The target is a ribosomal protein eL8/eL30/eS12/Gadd45 domain-containing protein from Bacillota.

Target sequence: MTHCARSLQPIMNSKLNSAIGFAMKAGKLVSGDFSVEKTVRARKAKLALIDSEASDNTKDKYRSMCENAGIALIEVEELGRWIGKPGRMIAAATDEQFTTMIKRASAQE

Starting nanobody, numbered sequentially along the chain: QLQLVESGGGLVQPGGSLRLSCEASGFDLEGELTGWYRQAPGKQRELVAFILDEYYDLYADSVKGRFTISRDNAKNTVYLQMNSLRPEDTAIYYCATLVQEEDDPNGLKLYWGKGTPVTVSS

Here is the predicted structure of the unmutated complex.
């Protein structure tokens, strides 16, 4: 009877990918160059995430920005996929507990 | 086939306690991002508590120190112990877990139980 085009499965991915997806669903990430830059400059960002395939210029921009703001920058494979926004190369976490969750998941990889 | 069934809600006086249960079927809770959201009338659902791994639980600021989340993997059940309840804790409490839709490349979403109502009133 199942015409389930939507087989719902527990996530079998790394803990990092799951943490990023959860943070996005909980409304604790912003994404995209404009939104992230605005959020970092307003000192609301606690952590930034950058796609490993971002251009060197983009990586250099956000490395400098995050260093100046005193926040960590983590490289993530396929970031846009895990936040449900294909093609997005940059995101920022705005919540301390979700930042801790993502950092712990990253360290376990 | 995947199900989350909440229980344990009810009417309680301020200062009282309740223990909510969420039994999962169709998948194992161990290693999954599972926990509780709540929705008061006229408000958006808000995160209450989630189990993230064996060393880290996540709590909304409004419930820290009063609520405790736990999991019993043998019973495939997540619990929310709610102490020192206040009228502002009145809401429908939903068990939730993060799932992926197999046929949608952007298909991460929260899967919800049907909810169990909690009323805190004198």
């Amino acid at each position: 009877m199942t015409h389930c085009a939507r087989s719902l499965q527990p996530i079998m991915n790394s803990k990092l990918n799951s943490a990023i997806g959860f943070a996005m669903k909980a409304g604790k990430l912003v994404s995209g160059d404009f939104s992230v830059e605005k959020t970092v400059r307003a000192r609301k960002a606690k952590l930034a995430l950058i796609d490993s395939e971002a251009s060197d210029n983009t990586k250099d921009k956000y490395r400098s920005m995050c260093e100046n703001a005193g926040i960590a920058l983590i490289e993530v494979e396929e970031l846009g996929r895990w936040i449900g926004k294909p093609g997005r190369m940059i995101a920022a976490a705005t919540d301390e507990q979700f930042t801790t969750m993502i950092k712990r998941a990253s360290a376990q990889e | 086939q995947l199900q989350l069934v909440e229980s344990g809600g009810g009417l309680v006086q301020p200062g009282g306690s309740l223990r909510l249960s969420c039994e999962a079927s169709g998948f194992d809770l161990e290693g999954e991002l599972t926990g509780w959201y709540r929705q008061a009338p006229g408000k958006q659902r808000e995160l209450v508590a989630f189990i993230l791994d064996e060393y880290y639980d996540l709590y909304a600021d409004s419930v820290k120190g009063r609520f405790t989340i736990s999991r019993d993997n043998a019973k495939n059940t997540v619990y929310l112990q709610m102490n020192s309840l206040r009228p502002e804790d009145t809401a429908i409490y939903y068990c939730a877990t993060l799932v992926q839709e197999e046929d949608d490349p952007n298909g991460l979403k929260l899967y919800w139980g049907k909810g169990t109502p909690v009323t805190v009133s004198s």

All structures and effects described here are computed predictions, not measurements.

## Round 1: positions 56 and 101

With Tyr56Asn/Glu101Tyr, the binder is predicted to hold the target far more firmly. In CDR2, Asn56 hydrogen-bonds to the target backbone at Met101 rather than Gln97 and still rests against target Arg104. In CDR3, Tyr101 replaces a salt bridge to target Arg6 with packing, as an aromatic ring readily can. Binder Asp53 also switches its salt bridge from target Arg104 to Lys15. Either change could be responsible, and the pair becomes the reference for comparison.

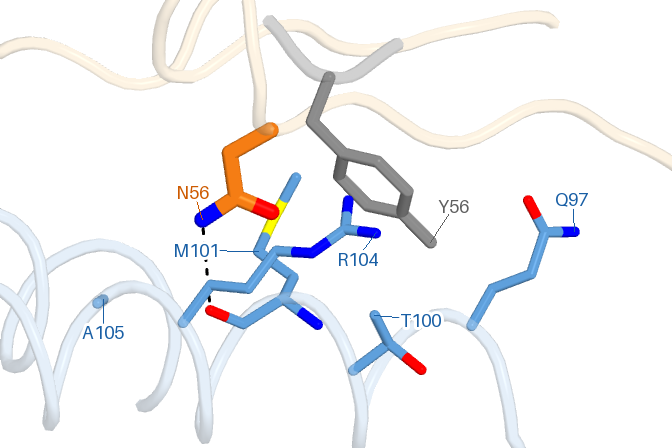
Tyr56Asn, with the old side chain gray, the new one orange, and target residues including Gln97, Met101 and Arg104 blue. Dashes in these pictures mark polar contacts in a single prediction; only those that persist from model to model count as bonds in the text.

## Round 2: positions 33 and 50

Introduced into the binder, Leu33Phe/Phe50Tyr gives a predicted affinity that is severely compromised. Both original residues lie against Phe22 on a target helix. Larger side chains may crowd this patch, but the variant has no reliable modelled placement to confirm it. The reference stands.

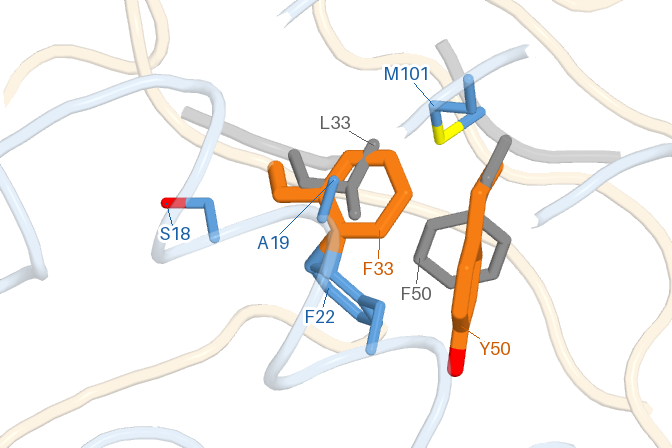
Leu33Phe/Phe50Tyr with target Ser18, Ala19, Phe22 and Met101.

## Round 3: positions 31 and 103

Gly31Asp/Asp103Tyr seems to diminish predicted affinity sharply. Asp31 in CDR1 gains contact with target Met12, while Tyr103 in CDR3 merely leans on target Arg6, where aspartate forms a salt bridge. Losing that charge pair and placing a carboxylate beside methionine may both be costly. Neither change is kept.

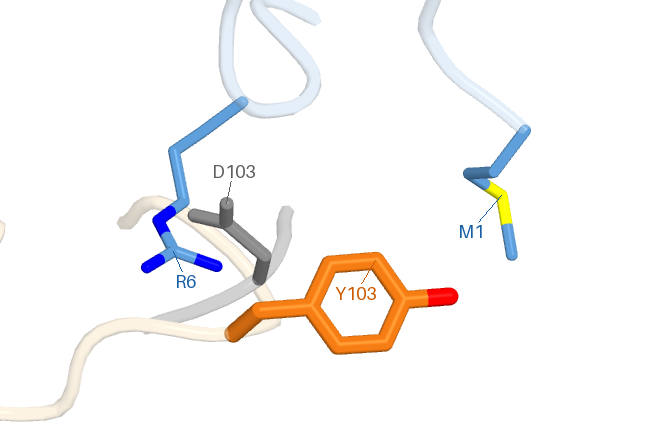
Asp103Tyr with target Met1 and Arg6.

## Round 4: positions 33 and 100

After Leu33Ile/Gln100Ala, the binder is expected to hold the target more loosely than the reference does. Ile33 keeps target Phe22 but loses Ser18 and Met101. Ala100 preserves the main-chain hydrogen bond to target Gln9 without packing against it. Thinner packing at either site could explain the decline, and the pair is dropped.

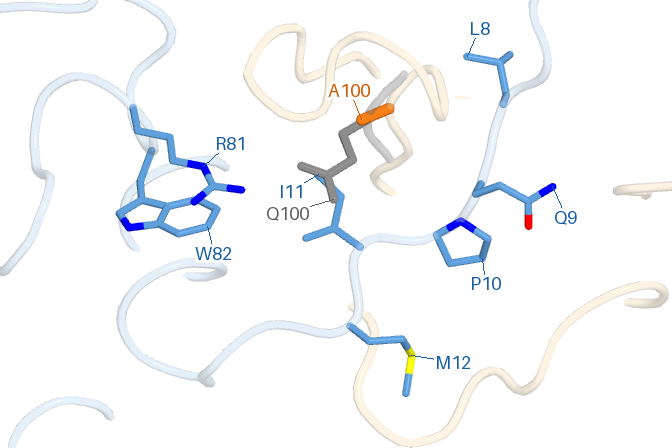
Gln100Ala with target Gln9, Ile11 and Trp82.

## Round 5: positions 101 and 111

With Tyr101Asp/Tyr111Leu introduced, computed affinity falls steeply. In the reference, both CDR3 tyrosines cover target Leu8, and Tyr101 also meets target Arg6. Removing both rings may leave this loop poorly supported, although the variant's placement is too uncertain to show new contacts. The reference is unchanged.

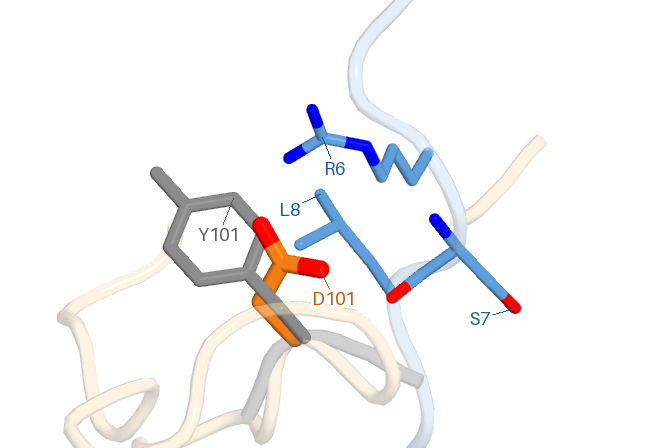
Tyr101Asp with target Arg6, Ser7 and Leu8.

## Round 6: positions 53 and 111

With Asp53Gly/Tyr111Met, the modelled binder holds the target about as firmly as before. Gly53 gives up the salt bridge to target Lys15, and Met111 only grazes target Leu8. Neither original contact appears essential, which suggests that binder Tyr101 is the greater loss in round 5. The changes are not adopted.

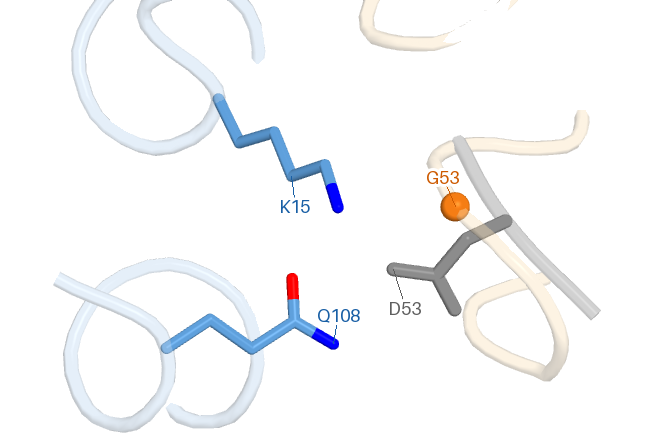
Asp53Gly with target Lys15 and Gln108.

## Round 7: positions 57, 100 and 106

Asp57Thr/Gln100Val/Asn106Asp gives the binder a compromised predicted affinity. Position 57 stays marginal to the interface. Val100 retains the backbone bond to target Gln9 but loses the packing there, and Asp106 keeps target Pro86 while leaving Arg81. A looser fit of CDR3 is a plausible cause, and the reference remains.

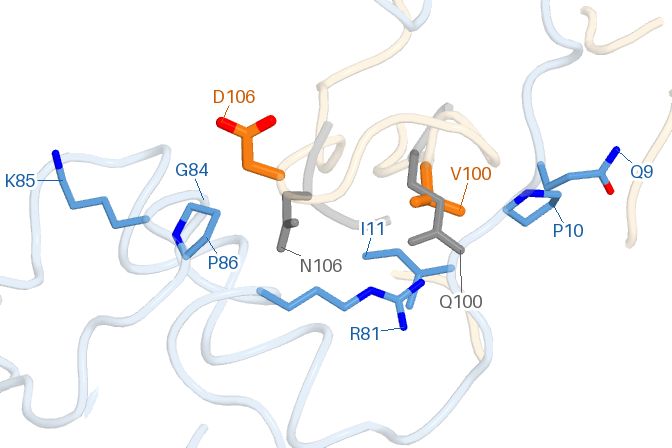
Gln100Val/Asn106Asp with target Gln9, Arg81 and Pro86.

## Round 8: positions 33 and 55

Leu33Ile/Tyr55Asp seems to enhance modelled affinity. Ile33 this time keeps target Ser18, Phe22 and Met101, and Asp55 preserves a hydrogen bond from its backbone to target Arg104. Binder Leu98 and Leu108 shift from target Ile11 to Met12. A negative charge near arginine may help, but the unchanged contacts at the two sites do not explain the gain. This design becomes the reference.

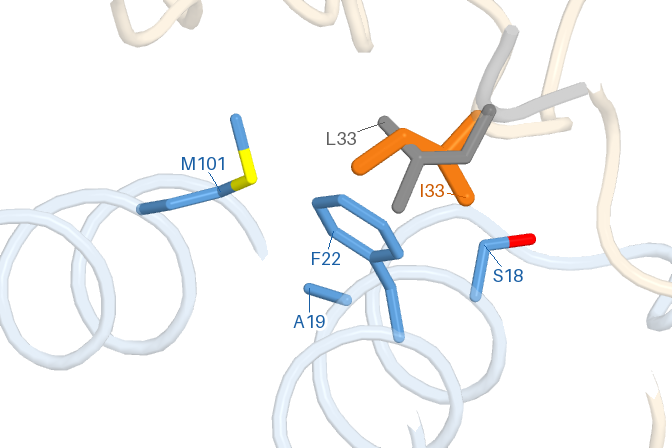
Leu33Ile with target Ser18, Phe22 and Met101.

## Round 9: positions 30 and 100

After Glu30Ser/Gln100Val, the predicted hold on the target is far looser than that of the reference. Position 30 makes no lasting contact in either form. Binder Gln100 hydrogen-bonds to the target backbone at Gln9 and Arg81, whereas Val100 pairs with the backbone of target Ile11 and touches Trp82. The loss may reflect this shift, together with valine's lack of a polar side chain. Both changes are discarded.

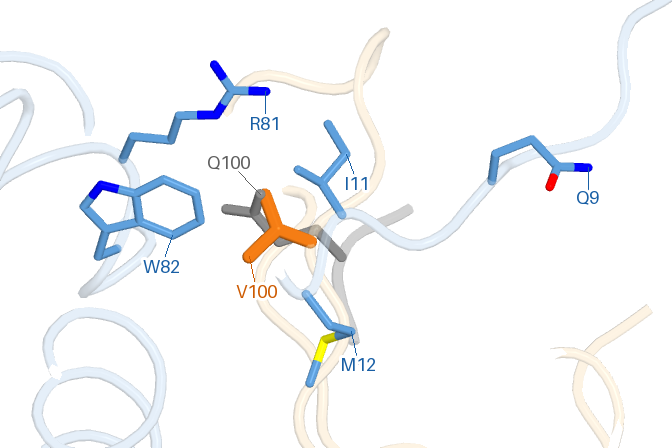
Gln100Val with target Gln9, Ile11, Arg81 and Trp82.

## Round 10: positions 58, 100 and 102

With Leu58Asn/Gln100Val/Glu102Arg introduced, predicted affinity drops heavily. Binder Leu58 lies against target Phe22, Gln97, Phe98 and Met101, a largely hydrophobic patch that polar Asn58 scarcely reaches. Val100 again moves to target Ile11, and Arg102 loses glutamate's hydrogen bond to target Ser7. All three could contribute, and none is retained.

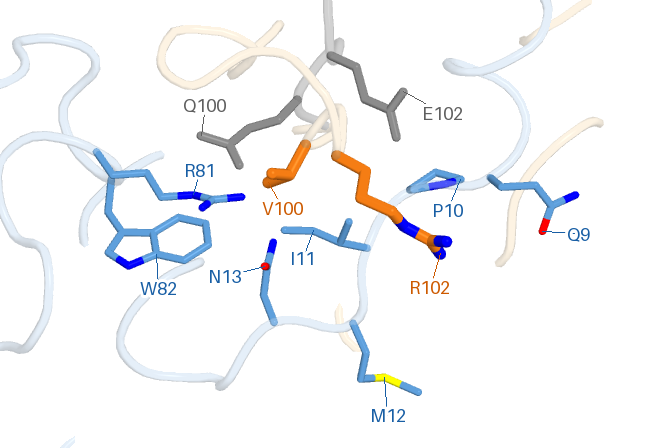
Gln100Val/Glu102Arg with target Gln9, Ile11, Asn13 and Trp82.

## Round 11: positions 57 and 108

With Asp57Ile/Leu108Tyr, the binder is expected to grip the target far less firmly. Asp57 is peripheral, but Leu108 in CDR3 nestles among target Met12, Gly21, Lys25, Ile83 and Gly84. Tyrosine may be too bulky there, though no dependable bound structure emerges to test the idea. The reference stands.

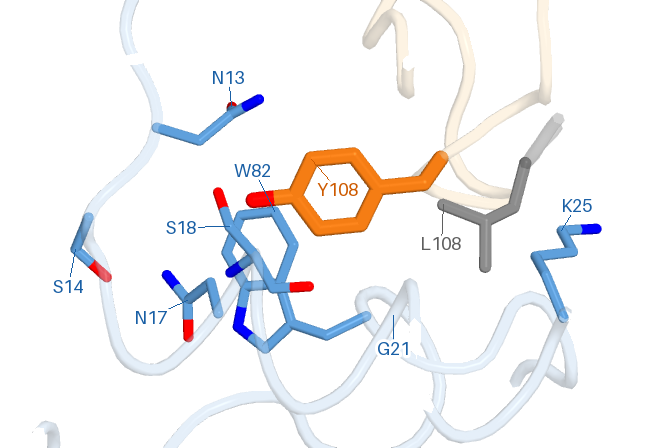
Leu108Tyr with target Gly21, Lys25 and Trp82.

## Round 12: positions 32, 52 and 107

Introduced together, Glu32Met/Leu52Met/Gly107Pro give a computed affinity that is improved. Position 32 goes from glancing contacts to no steady ones. Met52 keeps target Lys15 and exchanges Met101 for Ala19. Pro107 settles against target Arg81 and Trp82, where glycine has no stable partner. Proline suits aromatic surfaces and may stiffen CDR3, but its share of the gain is not isolated. All three enter the reference.

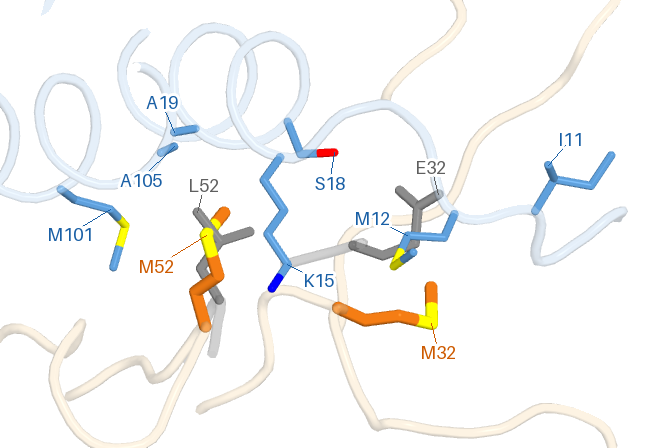
Leu52Met/Glu32Met with target Met12, Lys15, Ala19 and Met101.

## Round 13: positions 56 and 109

Asn56Ser/Lys109Asp appears to diminish predicted affinity. The shorter Ser56 loses the hydrogen bond to the backbone of target Met101 and most of the packing against Met101 and Arg104. Asp109 gains a salt bridge to target Lys25, which apparently fails to compensate. The pair is set aside.

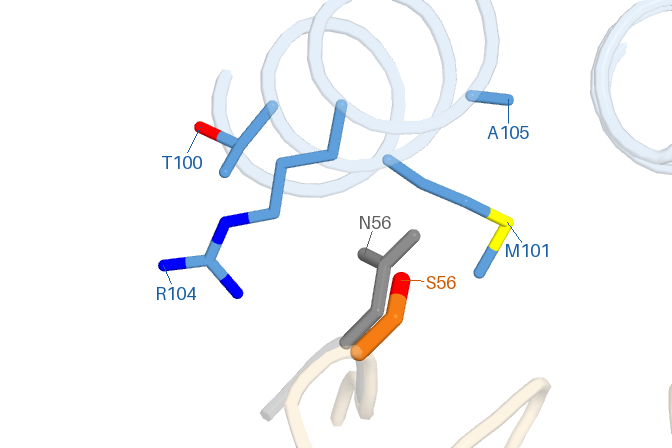
Asn56Ser with target Met101 and Arg104.

## Round 14: positions 27 and 33

After Phe27Gln/Ile33Val, the modelled binder holds on about as tightly as the reference does. Gln27 still meets target Pro10 and adds a hydrogen bond to the backbone of target Leu8. Val33, like isoleucine, touches target Ser18 and Phe22. The preserved CDR1 packing is consistent with the even result, and the reference stays.

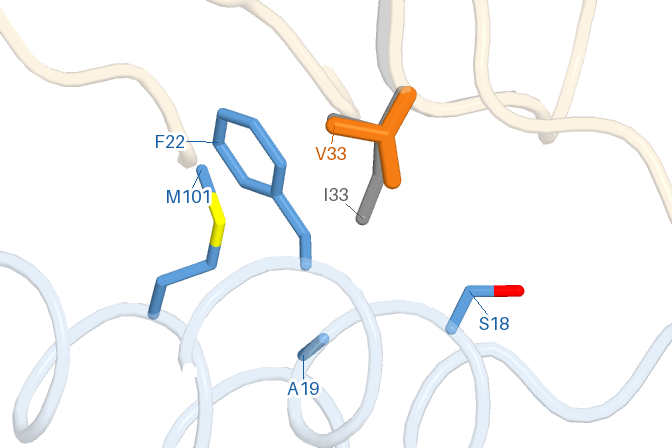
Ile33Val with target Ser18 and Phe22.

## Round 15: positions 53 and 55

With Asp53Ile/Asp55Ala introduced, computed affinity falls sharply. Ile53 only touches target Lys15, although binder Glu54 takes over the salt bridge. Ala55 loses its backbone bond to target Arg104, and binder Asn56 comes away from target Met101. Since round 6 tolerates losing Asp53, this wider disturbance of CDR2 is the likelier cause. Neither change is kept.

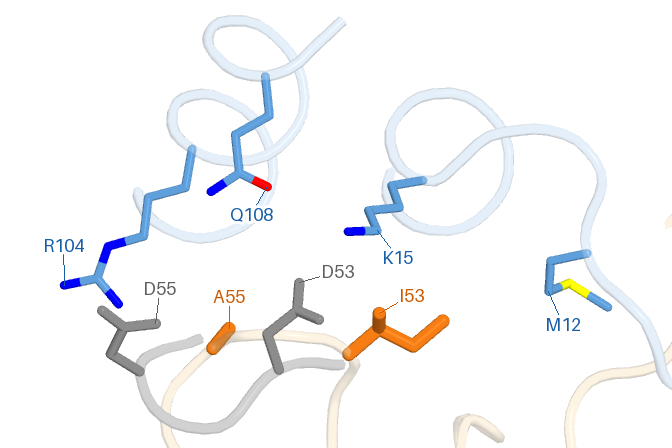
Asp53Ile/Asp55Ala with target Lys15 and Arg104.

## Round 16: positions 100 and 101

With Gln100His/Tyr101Phe, the binder is predicted to hold the target about as firmly as the reference. His100 trades a hydrogen bond to target Asn13 for a main-chain bond to Ile11, and lies against both residues and Trp82. Phe101 keeps target Leu8 and swaps Arg6 for Gln9. The gains and losses seem to balance, and the pair is not carried forward.

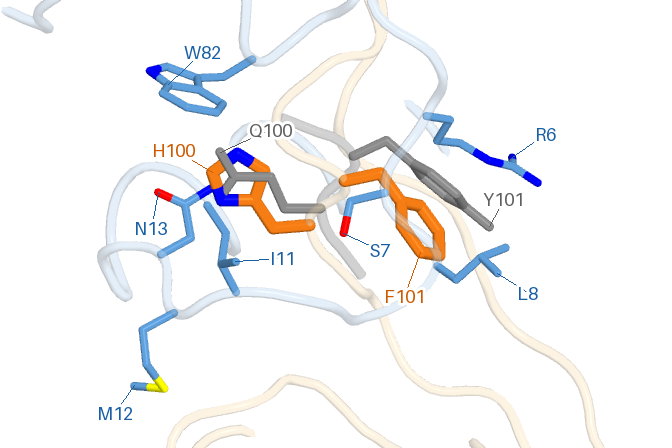
Gln100His/Tyr101Phe with target Arg6, Leu8, Ile11, Asn13 and Trp82.

## Round 17: positions 98 and 103

Leu98His/Asp103Tyr leaves the binder with a greatly compromised predicted affinity. His98 retains target Ser18 and Phe22 and adds a hydrogen bond to the serine, but binder Leu47 and Leu58 lose contact with Phe22. Position 103 has no steady contact before or after. A polar ring may unsettle the hydrophobic cluster, though Asp103Tyr also features in the large loss of round 3. Both changes are dropped.

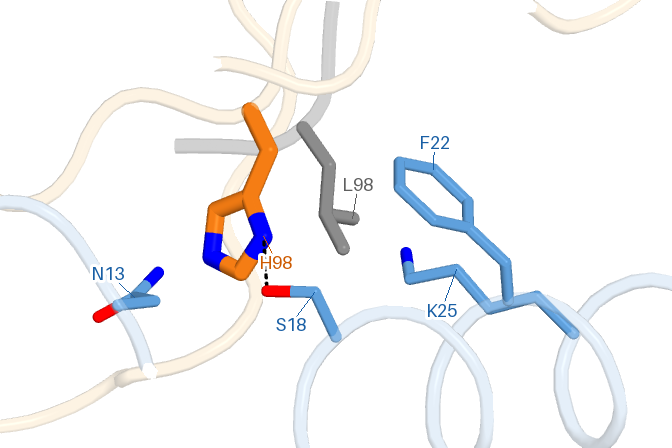
Leu98His with target Ser18 and Phe22.

## Round 18: positions 53 and 59

Asp53Glu/Tyr59Ser seems to lower modelled affinity. Glu53 keeps the salt bridge to target Lys15, and the backbone of Ser59 still bonds to target Gln97, so the direct contacts offer no explanation. The cost may be indirect, as binder Leu58 loses target Phe22 and Met101. The reference is retained.

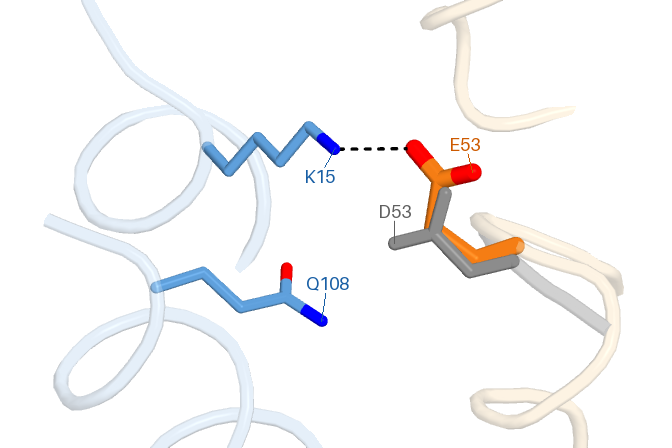
Asp53Glu with target Lys15 and Gln108.

## The resulting design

The best design is the reference from round 12, carrying Glu32Met/Leu33Ile/Leu52Met/Tyr55Asp/Tyr56Asn/Glu101Tyr/Gly107Pro. It is predicted to bind far better than the starting nanobody, and its interface is modelled with confidence.

Final sequence: QLQLVESGGGLVQPGGSLRLSCEASGFDLEGMITGWYRQAPGKQRELVAFIMDEDNDLYADSVKGRFTISRDNAKNTVYLQMNSLRPEDTAIYYCATLVQYEDDPNPLKLYWGKGTPVTVSS

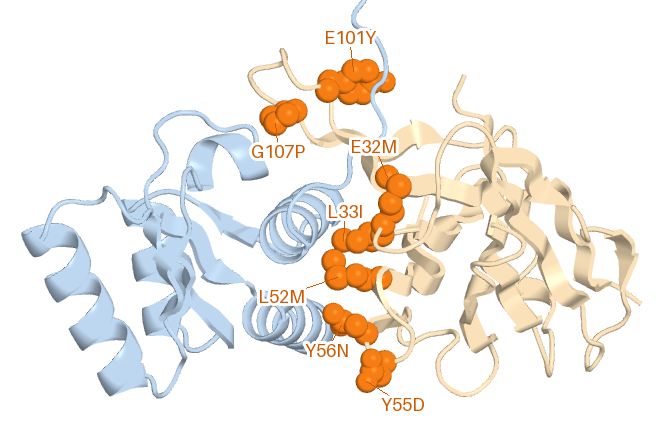
The final complex, with the target pale blue, the binder pale orange and side chains that differ from the start as orange spheres.

## What the target asks of a binder

The predictions favor a hydrophobic cluster around target Phe22, formed by binder Ile33, Leu47, Phe50, Leu58 and Leu98, with valine also tolerated at 33. In CDR2, they favor Asn56 bonded to the backbone of target Met101, flanked by bonds from the binder's main chain at 55 and 59 to target Arg104 and Gln97. The salt bridge from binder Asp53 appears dispensable.

In CDR3, the favored designs place an aromatic ring at 101 against target Leu8, a sizeable polar residue such as glutamine or histidine at 100, and Pro107 and Leu108 against target Trp82.

Because every change is tested alongside others, the warnings are inferences. The predictions disfavor enlarging the side chains at binder positions 33, 50 and 108, polar residues at 58 and 98, alanine or valine at 100, aspartate at 101, tyrosine at 103, and changes that pull position 56 off the target helix. They generally favor preserving this packing over gaining a single hydrogen bond or salt bridge at its expense.